The starting design was an 88-residue minibinder against a DUF4259 domain-containing protein from Gammaproteobacteria.

Target sequence: MVSPKEILVNIWYGDSTDISIREWVFDYIEQNENVPEEIFEIFDADSTSQEALLMKIVAISDSEFDSQCVQAEVMAAKLLLKVASDYLVGNVKPSDVCAVINNIDCGFLGAPRGLPDKIAYYQKWLGNLYHSCDWCDGGWTQSNAPHLKQDLQEQITVIQTWLEKS

Starting binder sequence: SDELREGNNELMEEFLEFMEPIFDALNDMIDALPDLDEDEDSGLSEEEDALATAAWIAVKKLKHVAKAVHGGVYETLHEIEEIIDALD

Here is the predicted structure of the unmutated complex.
Amino acid sequence: MVSPKEILVNIWYGDSTDISIREWVFDYIEQNENVPEEIFEIFDADSTSQEALLMKIVAISDSEFDSQCVQAEVMAAKLLLKVASDYLVGNVKPSDVCAVINNIDCGFLGAPRGLPDKIAYYQKWLGNLYHSCDWCDGGWTQSNAPHLKQDLQEQITVIQTWLEKS
Amino acid sequence: SDELREGNNELMEEFLEFMEPIFDALNDMIDALPDLDEDEDSGLSEEEDALATAAWIAVKKLKHVAKAVHGGVYETLHEIEEIIDALD
Repeated sequence: MVSPKEILVNIWYGDSTDISIREWVFDYIEQNENVPEEIFEIFDADSTSQEALLMKIVAISDSEFDSQCVQAEVMAAKLLLKVASDYLVGNVKPSDVCAVINNIDCGFLGAPRGLPDKIAYYQKWLGNLYHSCDWCDGGWTQSNAPHLKQDLQEQITVIQTWLEKS
Repeated sequence: SDELREGNNELMEEFLEFMEPIFDALNDMIDALPDLDEDEDSGLSEEEDALATAAWIAVKKLKHVAKAVHGGVYETLHEIEEIIDALD
């Protein structure tokens, strides 16, 4: 069953969600003996409220989890590996992969984080893939953007090695 | 029909030519800044490193805006092309 943390990471960094929140809530209630009241509120909540309720649920067991924590970065990298795998087998478009890469890069540098005195946490594999997505639009195909496949294959190995150390 | 299609294609080409030097300039600015990966000692003072970091983040944010503009224009012109195809 998809965890609340995984749903949050998909909200923050995914291009779209295929997860039916209502089906997830139903499964959660059936699979858990102790169901937080916030789970029932998610059922009819809008997307902004759903994120806030999911954060409250996660905070019960892990009050330090947020979009900027190490675990969230690890989970975002795993999300990217899944989308990259789907791209390599032809299940998603270049723009789908590049949207996830752009969202992760934006979230790492954008609104949730203050500027550090030194950038020690910016992953080179993220910068490389962000650059590979320059000019990406809905018209890209594997045929007209062949560099993306090569670049993804190279950085997948780097990401997997990095994940083994985390 | 044919004239509208030719106009839409020409506008897309002109827009891409407009955006290319913008992306080139943004990439040149990123390349001119110190490599910020964790495996490299920059040799900068603490103050210089903080300024270089702030500049790098600002350029990356501007590149995010440029990518959003590019994608938005592409999607709009693509919708126009689909309408033209439906009329033919």

Binder helix 1 lay against target Trp135 through Met19, Glu20 and Phe23. Helix 2 set Trp56 against target Leu109, Ile119 and Tyr122, while Lys60, Lys63, His64 and Lys67 faced target Asp105, Tyr130 and Asp134. Below, residues numbered up to 88 are the binder's, and higher numbers are the target's. All structures and binding changes came from a model's assessment of each variant, and none was measured.

## Trial 1: position 37

The binder was altered by Asp37Leu, and its predicted grip tightened greatly. Aspartate had rested against target Lys124, whereas leucine met Ile119, as did binder Pro34. Covering this hydrophobic side chain probably explained the gain. The variant became the parent sequence.

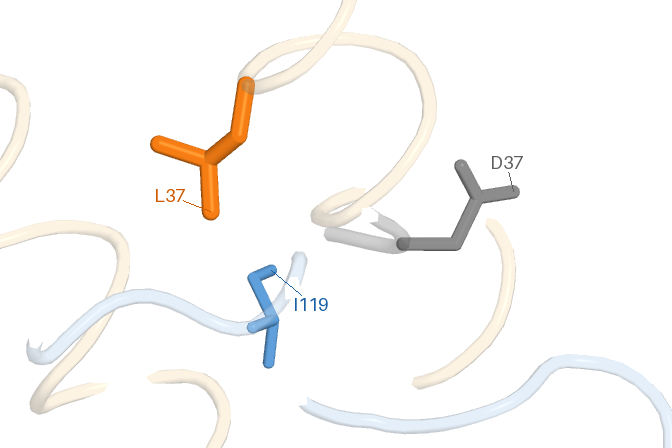
Asp37Leu near target Ile119, with the old binder laid onto the new pose, the old side chain gray, the new orange and the target blue. Each close-up shows one of several predicted models, with close polar atoms joined by dashes; some don't hold up in repeat predictions, and the text doesn't count them.

## Trial 2: positions 34, 61 and 75

Together, Pro34Glu, Lys61Leu and Glu75Asp strongly favored predicted binding. Leu61 settled against target Leu109, which lysine had only grazed, while positions 34 and 75 kept their contacts. Better hydrophobic packing was plausible, though no mutation was tested alone. All three were carried forward.

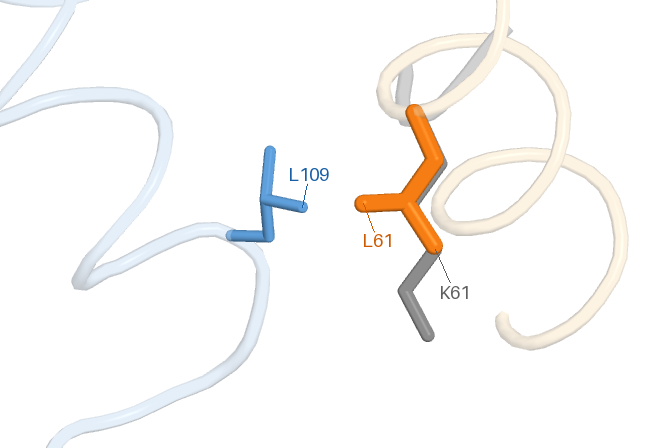
Lys61Leu beside target Leu109.

## Trial 3: positions 23 and 67

The Phe23Asn, Lys67Phe variant was predicted to bind worse than the parent sequence. Phe67 touched target Cys98 and Asn102 but gave up the salt bridge to Asp134 and hydrogen bonds to Asn102 and the Tyr130 backbone. Asn23 still met Trp135, presumably offering it less nonpolar surface.

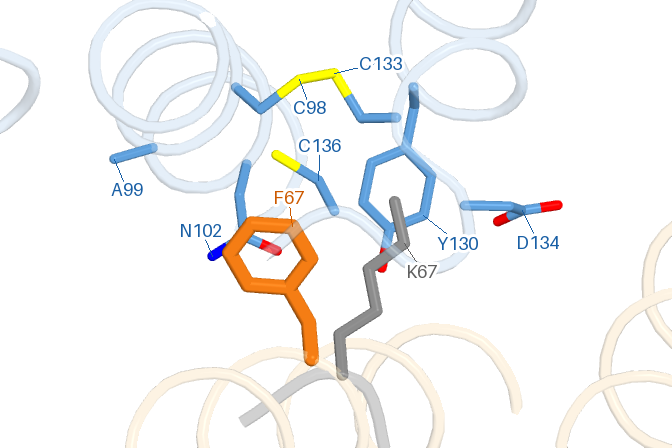
Lys67Phe among target Cys98, Asn102, Tyr130 and Asp134.

## Trial 4: positions 38 and 60

In the Glu38Ile, Lys60Asn variant, the modelled hold was far weaker. Position 38 lost target Ile119 and its salt bridge to Lys124. The shorter, neutral Asn60 kept Leu109 but lost the Asp105 salt bridge and Tyr122 hydrogen bond. Either mutation could have been responsible.

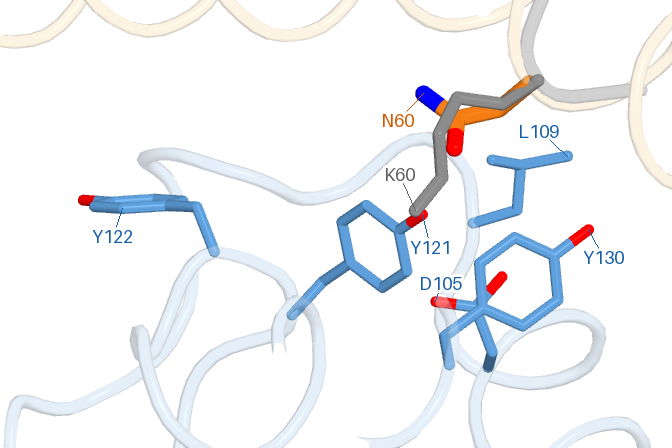
Lys60Asn with target Asp105, Leu109 and Tyr122.

## Trial 5: positions 16 and 64

With Leu16Tyr and His64Val in place, computed binding was much weaker than for the parent sequence. Tyr16 stayed on target Trp135. His64 had hydrogen-bonded to Asp105, Tyr130 and the Cys106 backbone, while valine merely touched Cys106, making that lost network the likelier cause.

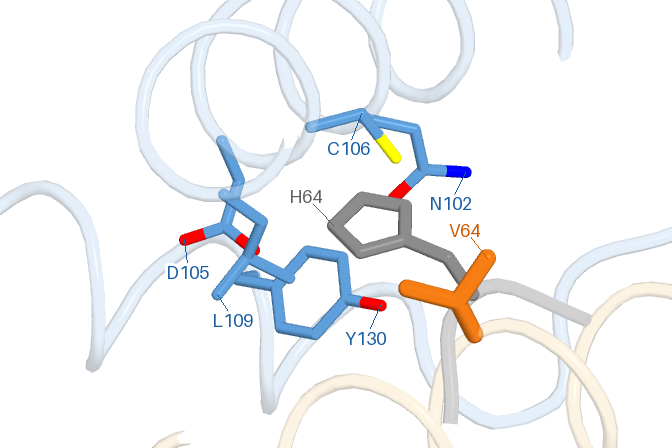
His64Val with target Asp105, Cys106 and Tyr130.

## Trial 6: positions 49, 60 and 74

Following Asp49Ala, Lys60Leu and Tyr74Ala, the target was expected to be bound less well. Position 49 had no lasting contact either way. Leu60 lay against target Leu109 and Tyr130 but could not pair with Asp105. Ala74 kept Asp137 while losing Gly138 and Gly139.

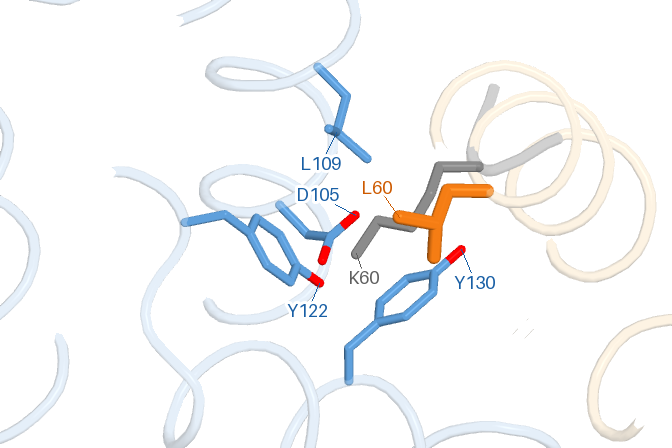
Lys60Leu with target Asp105, Leu109 and Tyr130.

## Trial 7: position 27

The binder received Asn27Asp, which left its predicted grip about as it was. A hydrogen bond to target Asp134 gave way to neighboring negative charges, so the contacts did not explain this tolerance. The parent sequence was retained.

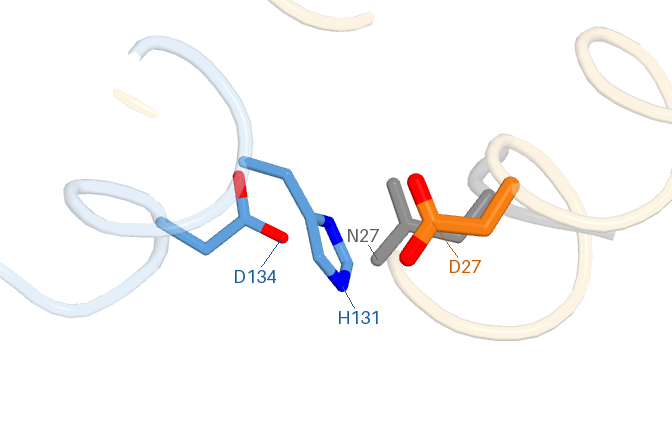
Asn27Asp near target His131 and Asp134.

## Trial 8: positions 16, 27 and 61

Leu16Ile, Asn27Tyr and Leu61Val within the binding region disfavored modelled binding. Tyr27 traded the hydrogen bond to target Asp134 for contact with His131. Ile16 and Met19 lost Trp135, and Val61 lost Leu109, suggesting that the beta-branched replacements reached these partners less well than leucine.

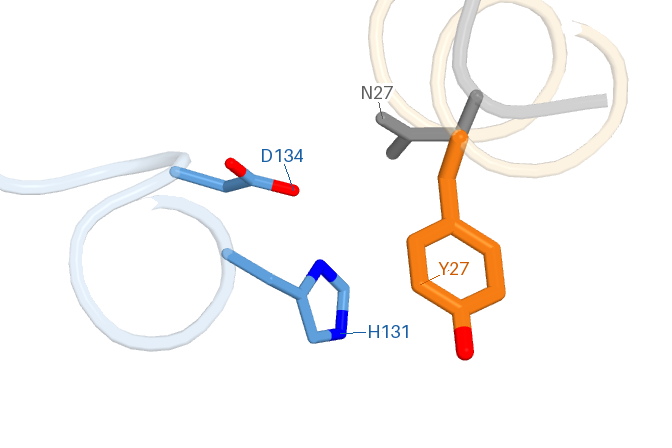
Asn27Tyr near target His131 and Asp134.

## Trial 9: positions 19, 63 and 75

The Met19Gly, Lys63Arg, Asp75Ala variant was predicted to bind far worse. It could not be placed reliably on the target, so its contacts were unknown. Met19 had touched Trp135, Lys63 had paired with Asp134, and Asp75 had only brushed Gly138. Glycine may also have destabilized helix 1.

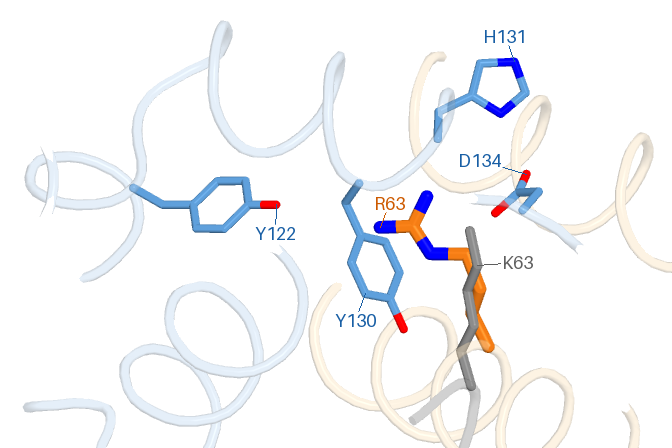
Lys63Arg with target Tyr130 and Asp134.

## Trial 10: position 38

In the Glu38Trp variant, the computed hold was essentially unchanged. Tryptophan still met target Ile119 but made no salt bridge to Lys124, suggesting that this charge pair was dispensable while the packing remained. The mutation was not kept.

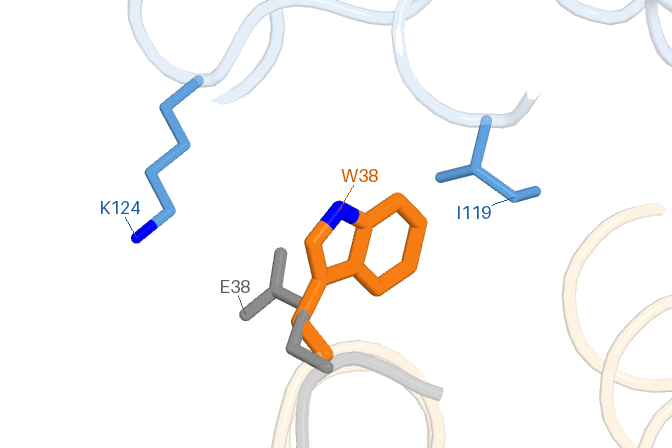
Glu38Trp beside target Ile119 and Lys124.

## Trial 11: position 57

With Ile57Lys in place, predicted binding was about the same as for the parent sequence. Lysine preserved the contact with target Leu109 and paired with Asp117, while binder Glu46 paired with Lys118. Competition from water may have limited the value of these salt bridges. Ile57 stayed.

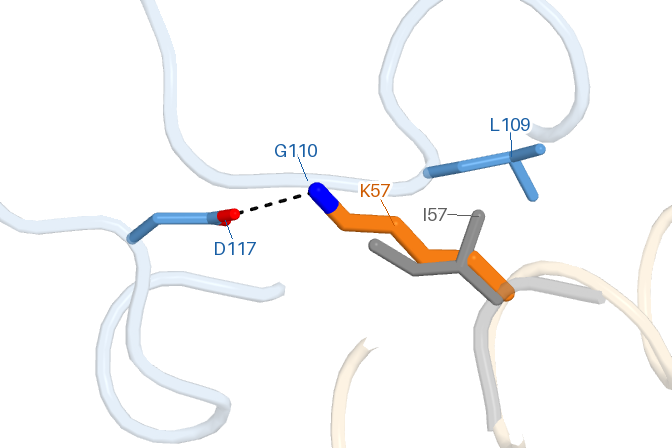
Ile57Lys with target Leu109 and Asp117.

## Trial 12: position 64

Following His64Met, the target was expected to be bound far more weakly. Methionine touched only target Cys106 and replaced none of histidine's hydrogen bonds. This single mutation isolated position 64, which apparently needed a polar ring able to donate and accept such bonds.

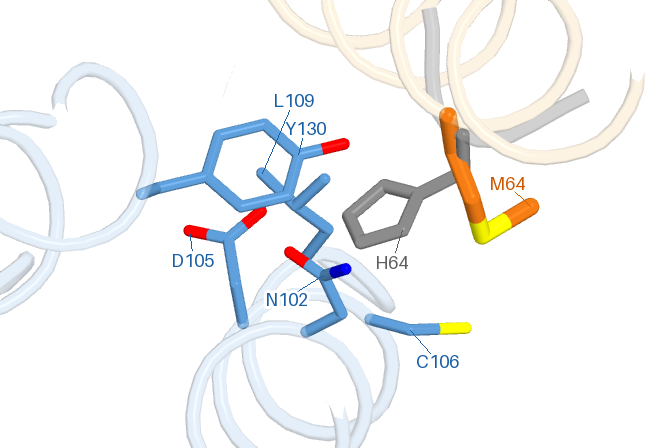
His64Met with target Asp105, Cys106 and Tyr130.

## Trial 13: positions 23, 63 and 64

The binder was altered by Phe23Gln, Lys63Met and His64Met, and its modelled grip loosened sharply. Gln23 stayed on target Trp135, and Met63 kept Tyr130 without the Asp134 salt bridge. Met64 again lacked histidine's hydrogen bonds, which alone could have accounted for a large drop.

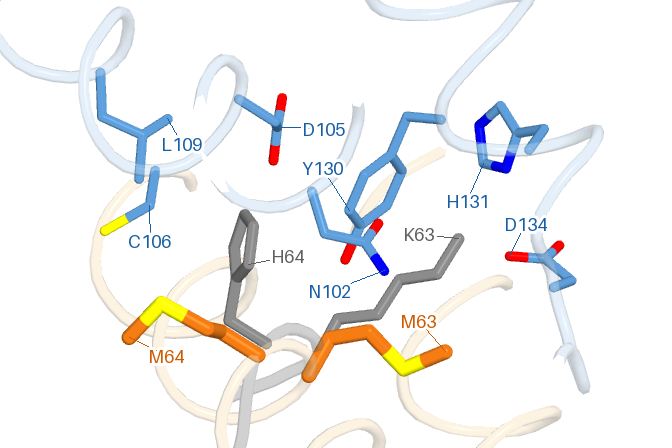
His64Met and Lys63Met with target Asp105, Cys106, Tyr130 and Asp134.

## Trial 14: positions 60 and 74

Lys60Arg and Tyr74Met at the interface favored predicted binding. Arginine kept the salt bridge to target Asp105 and added hydrogen bonds to the Phe108 and Leu109 backbone. Met74 retained only Asp137, while binder His78 picked up Gly139. Arginine's broad guanidinium group plausibly helped, though the mutations were not separated. Both entered the parent sequence.

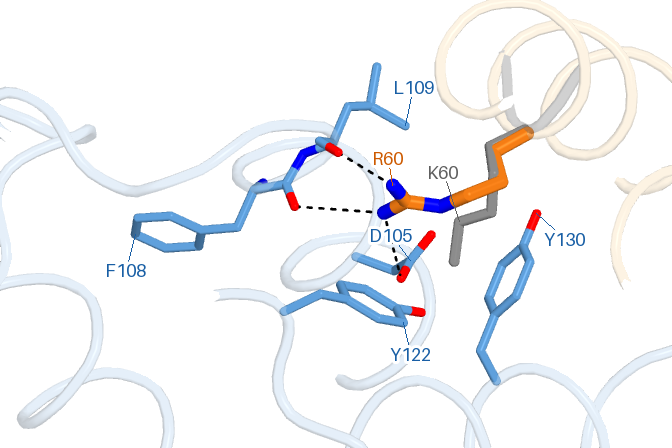
Lys60Arg with target Asp105, Phe108, Leu109 and Tyr122.

## Trial 15: positions 57, 64 and 67

The Ile57Asn, His64Leu, Lys67His variant was predicted to bind far worse than the new parent sequence. Asn57 scarcely reached target Leu109, and Leu64 met Cys106 and Leu109 without hydrogen bonding. His67 held Asp134 by a hydrogen bond in place of a salt bridge. The result fitted the earlier nonpolar replacements of His64.

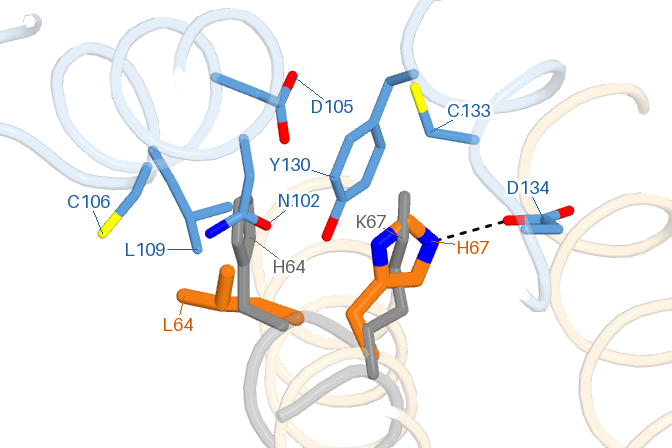
His64Leu and Lys67His with target Cys106, Leu109, Tyr130 and Asp134.

## Trial 16: positions 20 and 70

In the Glu20Lys, His70Gln variant, the computed hold was weaker. Both positions touched target Trp135 before and after, so the contacts offered no explanation.

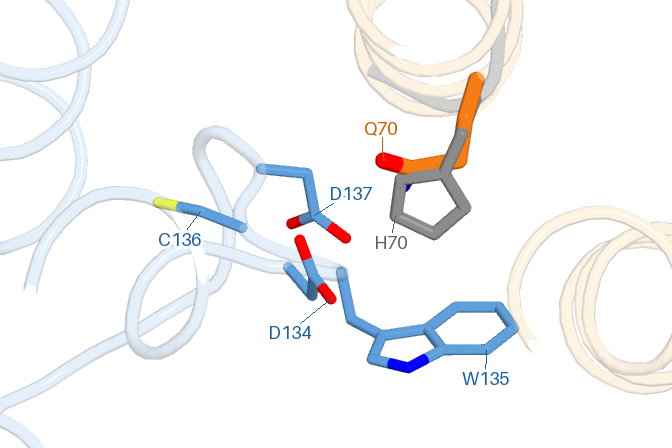
His70Gln near target Trp135 and Asp137.

## Trial 17: positions 63 and 67

With Lys63Leu and Lys67Glu in place, predicted binding was far weaker than for the parent sequence. Leu63 stayed on target Tyr130, but both salt bridges to Asp134 disappeared, along with Lys67's hydrogen bonds. Glu67 sat close to that aspartate, probably turning attraction into repulsion.

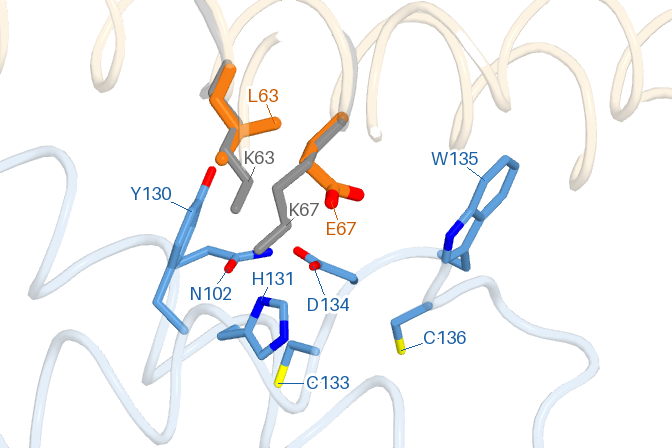
Lys67Glu and Lys63Leu with target Asn102, Tyr130 and Asp134.

## Trial 18: position 70

Following His70Tyr, the target was expected to be bound about as well as before. One aromatic ring apparently stood in for another against target Trp135, although binder Leu16 lost its contact there. The mutation was not adopted.

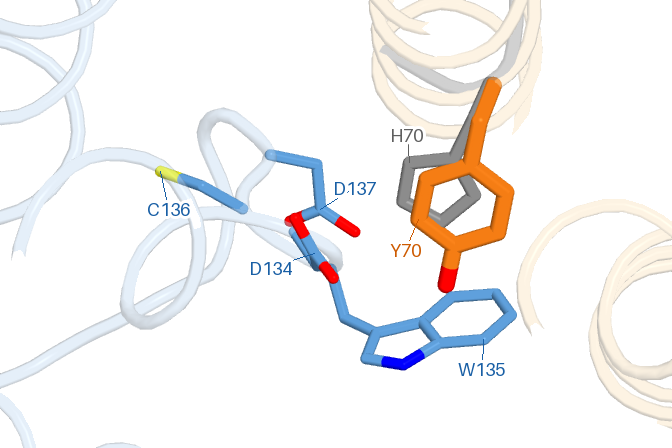
His70Tyr near target Trp135 and Asp137.

## The final design and the target's preferences

The best design came from trial 14 and carried Pro34Glu, Asp37Leu, Lys60Arg, Lys61Leu, Tyr74Met and Glu75Asp. Its interface was modelled with confidence, and it was predicted to bind far better than the start.

Final binder sequence: SDELREGNNELMEEFLEFMEPIFDALNDMIDALEDLLEDEDSGLSEEEDALATAAWIAVRLLKHVAKAVHGGVMDTLHEIEEIIDALD

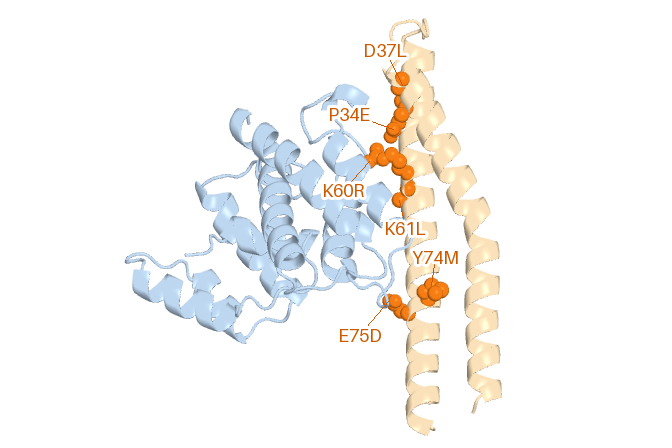
The final complex, with the target pale blue, the binder pale orange and side chains differing from the start as orange spheres.

The predictions favored a polar center on binder helix 2. His64, bonded to target Asp105, Cys106 and Tyr130, had the clearest support. Combined mutations also pointed to a positive side chain at 60 facing Asp105, possibly best as arginine, and to lysines at 63 and 67 facing Asp134.

Around this center, they favored hydrophobic cover: leucine at 37 on target Ile119 and, less certainly, leucine at 61 on Leu109 and Leu16, Met19 and Phe23 around Trp135. Binder positions 27, 38, 57 and 70 each tolerated a single mutation without gain. The predictions argued against nonpolar replacements for His64, removing the positive charges that faced Asp105 and Asp134, and placing an acid at 67.